# Editing a minibinder against a DUF1840 protein

Our target was a DUF1840 domain-containing protein from Sutterellaceae.

Target sequence: MALIEFRSKAAAGFYMMPASFSQVCKVWGRGYSEQGSIPPEDLPDLITRLEAAVKLEKERLAEEKRQQELEEKQSSRYLSYAEEDEREKKRTEAAQRVPFSVRVYPLLEMMKKSQDAGVSIMWGVP

Starting binder: SLREQFYPLVERASVYAAMGRGHGEEAEEIARQLAELFSRMSPEQLEETKKYYGERLRPVFERAFRLLRERNQ

Computed backbone of the complex, before any changes:
Amino acid sequence: MALIEFRSKAAAGFYMMPASFSQVCKVWGRGYSEQGSIPPEDLPDLITRLEAAVKLEKERLAEEKRQQELEEKQSSRYLSYAEEDEREKKRTEAAQRVPFSVRVYPLLEMMKKSQDAGVSIMWGVP
Amino acid sequence: SLREQFYPLVERASVYAAMGRGHGEEAEEIARQLAELFSRMSPEQLEETKKYYGERLRPVFERAFRLLRERNQ
Repeated sequence: MALIEFRSKAAAGFYMMPASFSQVCKVWGRGYSEQGSIPPEDLPDLITRLEAAVKLEKERLAEEKRQQELEEKQSSRYLSYAEEDEREKKRTEAAQRVPFSVRVYPLLEMMKKSQDAGVSIMWGVP
Repeated sequence: SLREQFYPLVERASVYAAMGRGHGEEAEEIARQLAELFSRMSPEQLEETKKYYGERLRPVFERAFRLLRERNQ
């Protein structure tokens, strides 16, 4: 399973995991393919779809963070040293994960620049 | 699986490079993690990695290889 390389005459190329692009394809309402292209006339709708999904995820993540903080403040039980250490390890690991809304940033930029320049986006496995 | 650990790091590096953060703290952390992975790769795997990904992510990959060399001294 290799990374997918995205290319456009209007923007610098970048890489995306198949799992990340599969999620993008679901948002676009398209089947997943390891290679393909998007003509510039299709970009406005696909940008709108992807931006909406990014906004919804950012809102969901912000709400999850607020709820987690409330639960931590409302907990009255004492945690053992091991429980506190495990909780901090999980928080650190979660903070190291890049959410979908951030992972698609280079694709959104390429789509917008490609729309403005009237050029296609292409992708494939190197 | 080295590839399962490698691909998320390369995706992250691509994201931060696109955001203009290809030389910041996030990129440095990615370079440290890449150096750790590279220390477990065969020479053939390292050459393949340089061939397919090194040019687009040059700053972070160059730093990772520098860190790898320092670990091997």

However plausible they seem, all the structures and binding effects here were computed, not measured.

## P8A, I30V and Y53I

Let's begin with the binder's Pro8, which rested on target Met17, and Tyr53, which lay against target Leu3 and Tyr15. They became alanine and isoleucine, while Ile30, with no lasting target contact, became valine.

The variant was predicted to bind better and became the parent sequence, the base for further edits. Ala8 only grazed Met17 and Ile53 let go, but binder Tyr52 settled against Leu3 and Tyr15. That repacking may have outweighed some lost hydrogen bonds, though we can't credit any single edit.

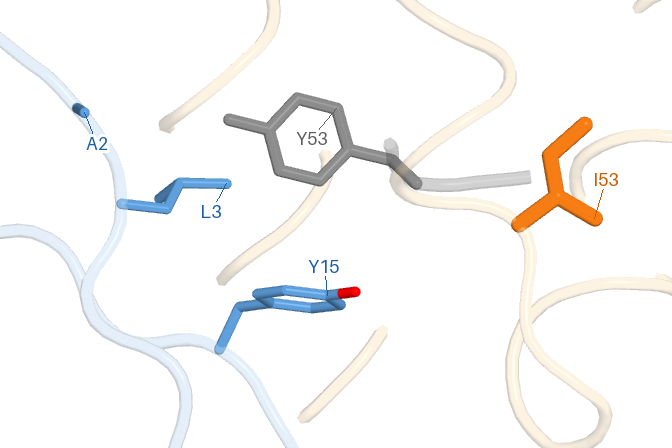
Y53I near target Ala2, Leu3 and Tyr15, with the old side chain gray, the new one orange and the target's residues blue. These views use one predicted model apiece and draw its polar contacts as dashes; some don't hold up in repeat predictions, and the text doesn't count them.

## Y7M, V10N and M19R

Now to the binder's first helix, where Tyr7 covered target Met1, Ala2, Leu3 and Met17, Val10 met Leu3 and Tyr15, and Met19 met Tyr105. Substituting methionine, asparagine and arginine was predicted to be very harmful, and no reliable bound arrangement emerged. Perhaps polar asparagine was a poor match for the greasy patch under Val10.

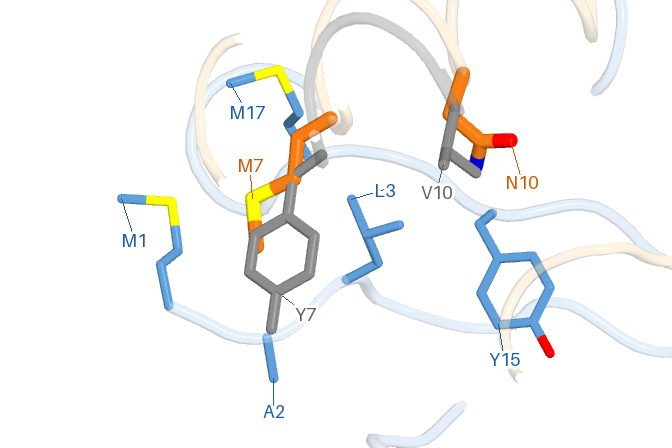
Y7M and V10N beside target Met1, Ala2, Leu3, Tyr15 and Met17.

## S14F, K51L and R56Y

Here three polar binder residues became more hydrophobic. Ser14 and Lys51 had only brushed the target around Tyr15, while Arg56 had touched target Ala12 and formed a salt bridge with Glu109.

The modelled interaction got weaker. The new phenylalanine did reach target Phe14 and Tyr15, but binder Val10 lost its hold on Tyr15, and neither Leu51 nor Tyr56 found a steady partner. The added ring may have displaced useful packing.

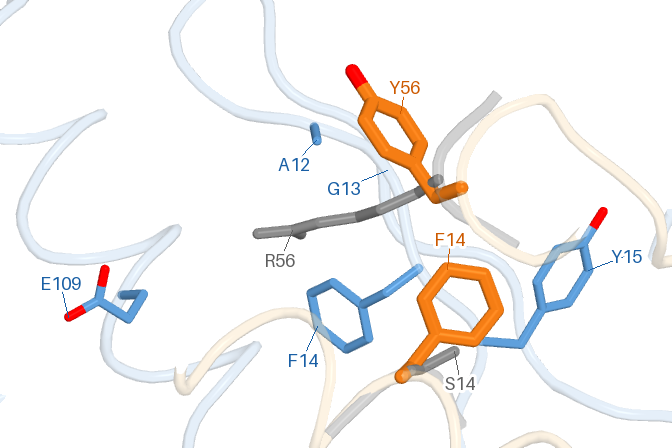
S14F and R56Y with target Ala12, Gly13, Phe14, Tyr15 and Glu109.

## V15D, M19F and K51I

Binder Val15, nestled among target Val102, Arg103 and Pro106, became aspartate. Met19, on target Tyr105, became phenylalanine, and Lys51, skimming target Tyr15 and Pro126, became isoleucine.

These edits were predicted to weaken binding greatly, leaving the binder without a dependable placement. Burying a charge is costly because it must shed water, so Asp15 was a likely culprit.

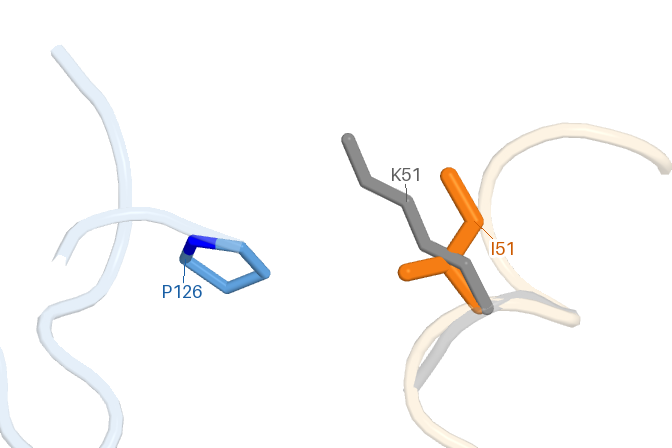
K51I near target Pro126, with the variant overlaid on the parent's pose.

## R3Q, E11M and S14T

Consider binder Glu11. It lay against target Met16, Met17 and Arg103, and hydrogen-bonded to Ser20 and the backbone of Met17. It became methionine, while Arg3 and Ser14, both in faint contact with the target, became glutamine and threonine.

This variant was predicted to bind far worse and gave no convincing complex. Methionine has roughly glutamate's reach but cannot reproduce its hydrogen bonding, which probably mattered.

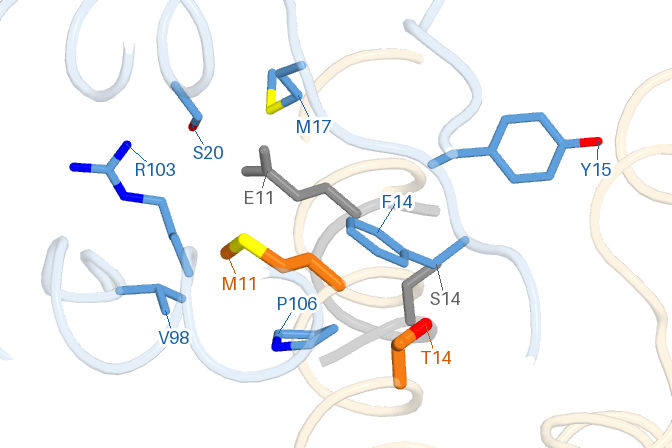
E11M and S14T among target residues including Phe14, Tyr15, Met17, Ser20 and Arg103.

## Y7W, I53S and E55P

Next, binder Tyr7, lying over the target's first three residues and Met17, grew to tryptophan. Ile53 and Glu55, neither in steady contact, became serine and proline.

The modelled interaction got stronger, and this became the parent sequence. Trp7 still covered target Met1, Ala2 and Leu3 but exchanged Met17 for Pro18. Binder Ala8 closed onto target Met17, and Tyr52 regained target Pro126. The snugger fit could have come from the larger ring, from reshaping the turn into the fourth helix, or from both.

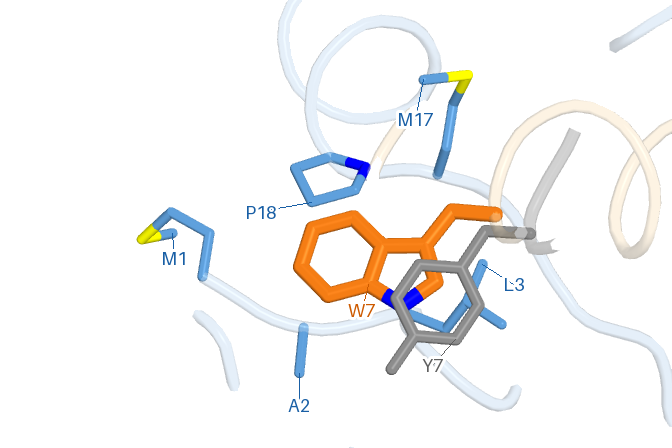
Y7W with target Met1, Ala2, Leu3, Met17 and Pro18.

## W7Y, A8P and A17V

What happened when two starting residues came back? Binder Trp7, on the target's N-terminus and Pro18, returned to tyrosine, and Ala8, on target Met17, to proline. Ala17, which had no steady partner, became valine.

The combination was predicted to be harmless, but brought no gain and wasn't kept. Tyr7 missed Pro18, while Pro8 still met Met17. That should make us wary of crediting the previous gain to tryptophan alone.

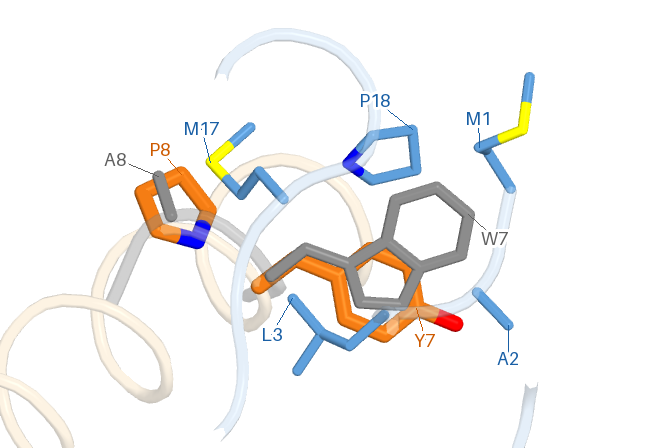
W7Y and A8P beside target Met1, Ala2, Leu3, Met17 and Pro18.

## E11D, R12E and M19R

This variant shortened binder Glu11, the hydrogen-bond partner of target Met17 and Ser20. It also reversed the charge of Arg12, on target Val98, and put arginine in place of Met19, on target Val102 and Tyr105.

It was predicted to bind much worse. Asp11 kept the backbone bond to Met17 and formed a salt bridge with target Arg103, but lost Ser20. Glu12 stayed on Val98, and Arg19 lost Val102. Possibly an acid at position 11 needed glutamate's length as well as its charge.

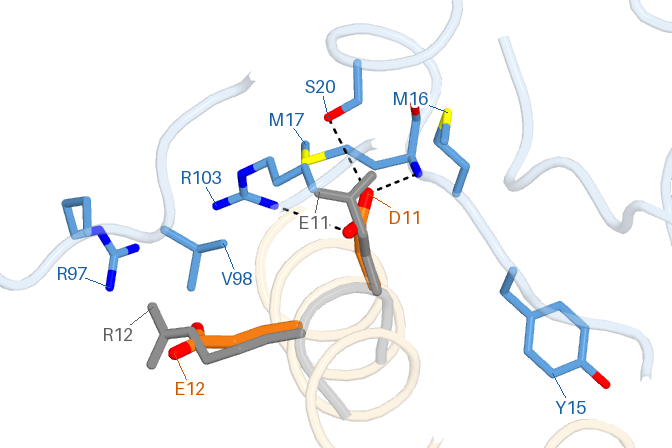
E11D and R12E with target residues including Met17, Ser20, Val98 and Arg103.

## E4I, V15W and M19L

Back to binder Val15, against target Val102, Arg103 and Pro106, which this time became tryptophan. Glu4, grazing target Met17, became isoleucine, and Met19, on target Val102 and Tyr105, became leucine.

The modelled interaction got far weaker. Trp15 reached target Val98, but both it and Leu19 lost Val102, and binder Ala8, Arg12 and Ala18 all gave up packing. Losses spread so widely suggested that the bulky ring had propped the helix away.

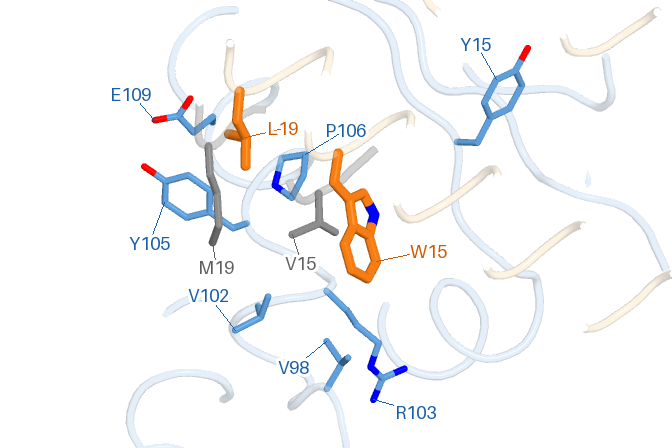
V15W and M19L with target residues including Val98, Val102, Arg103, Tyr105 and Pro106.

## E11D, R12I and K51L

Aspartate again replaced binder Glu11 at target Met17 and Ser20, in different company. Arg12, on target Val98, became isoleucine, and Lys51, just reaching target Tyr15 and Pro126, became leucine.

The set was predicted to be very harmful, and the binder could not be placed with confidence. The shortened acid again fell under suspicion, although both variants carrying it had also lost Arg12.

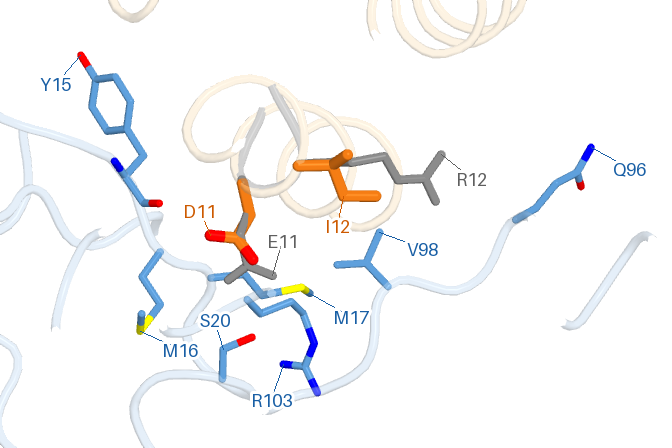
E11D and R12I, superimposed on the parent's pose, near target Met17, Ser20, Val98 and Arg103.

## T49A, G54S and R56N

Let's move along the binder to Arg56, which by now touched target Ala12 and hydrogen-bonded to the backbone of Gly13. It became asparagine, while Thr49 and Gly54, both without lasting contacts, became alanine and serine.

These edits were predicted to strengthen binding and were carried into the parent sequence. Asn56 kept the Gly13 bond but left Ala12, and Ser54 brushed target Tyr15. A shorter side chain may have made that bond with less loss of freedom, but the contacts alone didn't explain the gain.

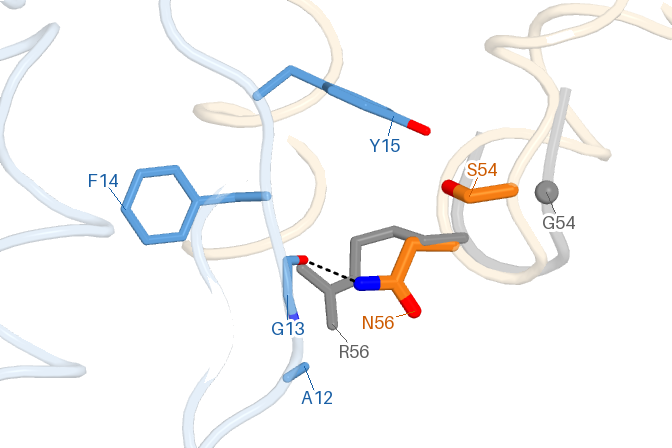
R56N and G54S alongside target Ala12, Gly13, Phe14 and Tyr15.

## Q5E, E29L and S39A

Binder Gln5, in the first helix, and Glu29 and Ser39, in the second, had no regular contact with the target. Changing them to glutamate, leucine and alanine was predicted to leave binding about the same, and the parent sequence stayed. The new residues made no steady contacts either, which probably explained the tolerance.

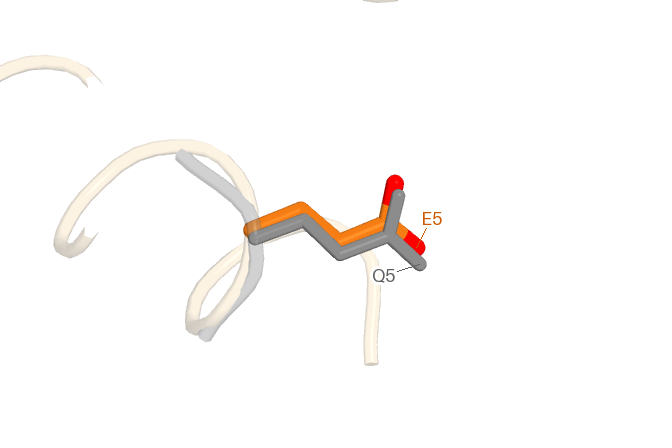
Q5E, with no target residue near enough to be drawn.

## A8E, V15K and Y52F

Here glutamate replaced binder Ala8, on target Met17, and lysine replaced Val15, on target Val102, Arg103 and Pro106. Binder Tyr52, against target Leu3, Tyr15 and Pro126, lost its hydroxyl.

The variant was predicted to bind far worse, with no trustworthy complex to inspect. Lysine would have brought a long, positive side chain into a snug site beside Arg103, a plausible cause, though the other edits may have contributed.

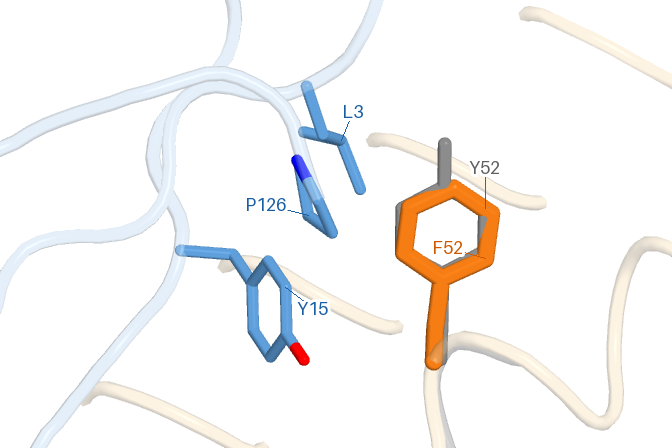
Y52F with target Leu3, Tyr15 and Pro126.

## A8L, V10S and K51R

Binder Val10, on target Leu3 and Tyr15, became serine. Alongside it, Ala8, on target Met17, became leucine, and Lys51, grazing Tyr15, became arginine.

Together they were predicted to weaken binding sharply. Leu8 and Arg51 kept their predecessors' contacts, but Ser10 scarcely reached Leu3. Binder Trp7 lost target Pro18, and Ser14 lost a hydrogen bond to the Tyr15 backbone, although binder Ser53 and Ser54 picked up contacts with Tyr15. As with asparagine earlier, a polar residue seemed unable to stand in for Val10.

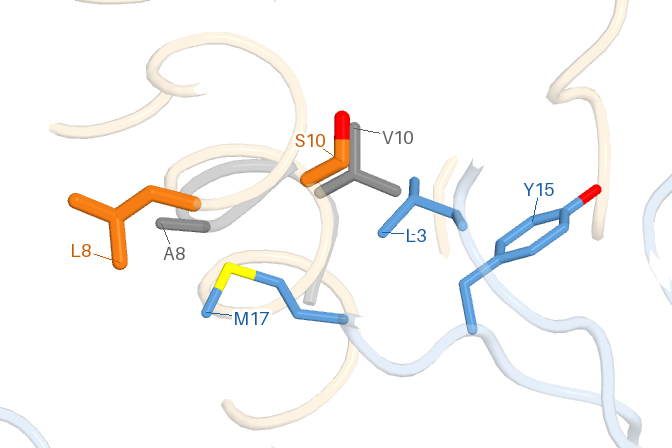
V10S and A8L beside target Leu3, Tyr15 and Met17.

## W7Y, V15A and P55E

Next, binder Trp7, over the target's N-terminus and Pro18, became tyrosine, and Val15, on target Val102, Arg103 and Pro106, became alanine. Pro55, with no steady contact, reverted to glutamate.

The modelled interaction got weaker. Tyr7 lost Pro18, Ala15 lost Arg103, and binder Tyr52 slipped off target Pro126. Since W7Y had been tolerated in another combination, an underfilled site at position 15 or the loss of Pro55 seemed the likelier cause.

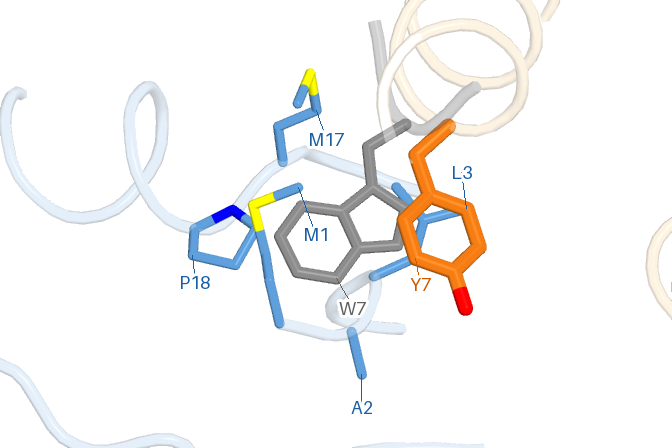
W7Y near target Met1, Ala2, Leu3, Met17 and Pro18.

## E11P, A18T and Y52F

In this parent sequence, binder Glu11 had a salt bridge to target Arg103 on top of its hydrogen bonds. It became proline, while Ala18, on target Tyr105 and Pro106, became threonine, and Tyr52, on target Leu3, Tyr15 and Pro126, became phenylalanine.

The edits were predicted to be severely harmful, and no well-defined binding mode remained. Proline lacks glutamate's polar group and tends to distort a helix, and either effect could have been responsible.

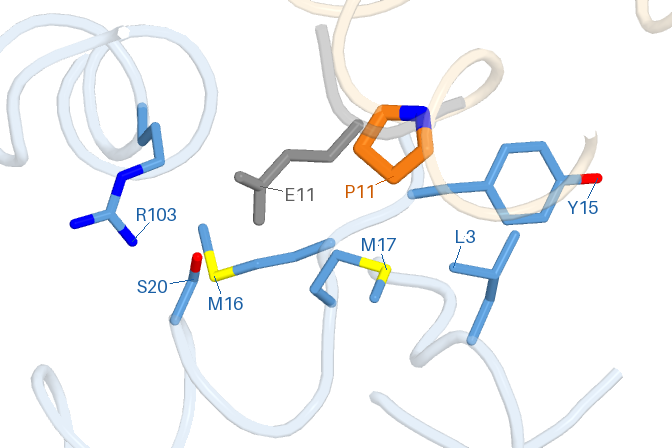
E11P among target Leu3, Tyr15, Met16, Met17, Ser20 and Arg103.

## V10N, E11S and V15D

This variant put asparagine, serine and aspartate in the middle of the binder's first helix. There Val10 had covered target Leu3 and Tyr15, Glu11 had bonded to Met17, Ser20 and Arg103, and Val15 had sat against Val102, Arg103 and Pro106.

It was predicted to bind much worse and found no reliable position on the target. It had probably lost hydrophobic packing and polar anchoring at once.

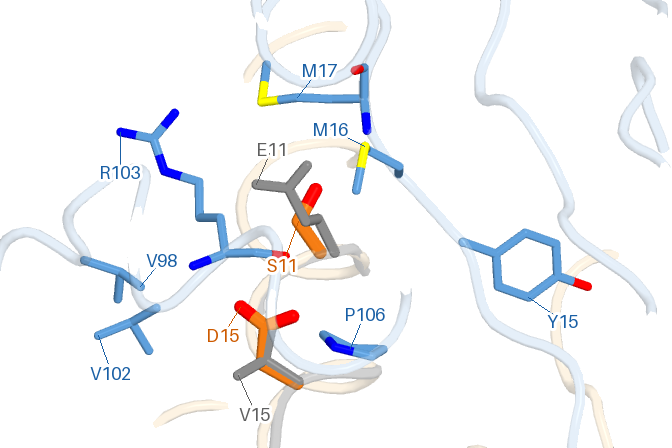
E11S and V15D, laid onto the parent's pose, near target Met17, Val102, Arg103 and Pro106.

## What this target wants from a binder

The best design was the parent sequence completed by T49A, G54S and R56N. It had a confidently modelled interface and was predicted to bind far better than the starting binder.

Final binder: SLREQFWALVERASVYAAMGRGHGEEAEEVARQLAELFSRMSPEQLEEAKKYSSPNLRPVFERAFRLLRERNQ

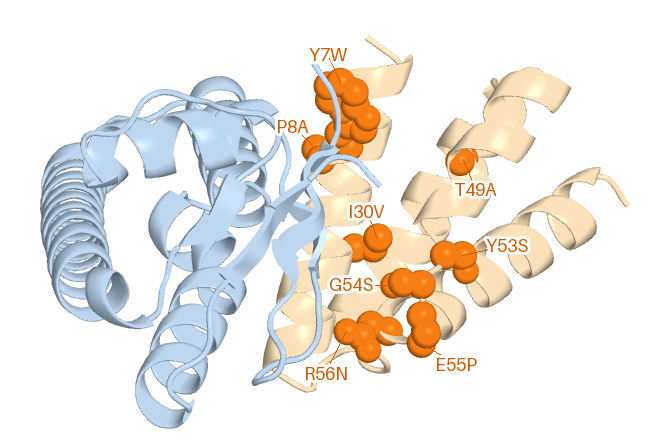
The whole final complex, with the target pale blue, the binder pale orange and side chains that differ from the start as orange spheres.

So what should we take away? Edits always came in threes, so lessons about single positions remain inferences. The predictions favored keeping the center of the binder's first helix: hydrophobic Val10 on target Leu3 and Tyr15, Glu11 reaching target Ser20, Arg103 and the Met17 backbone, and compact Val15 against target Val102, Arg103 and Pro106.

Around that center, the favored designs kept an aromatic residue at binder position 7 over the target's N-terminus, Arg12 on target Val98, a small Ser14 by the target's strand, and Ala18 and Met19 on target Tyr105. Binder Tyr52 and Leu57 added packing on target Tyr15, and Asn56 bonded to the target's Gly13 backbone. Every predicted gain included an edit in the loop between the binder's third and fourth helices.

The predictions disfavored variants with a polar residue at binder position 10, any tested replacement of Glu11, or a charged, bulky or undersized side chain at position 15. They favored leaving that center intact and adjusting its edges.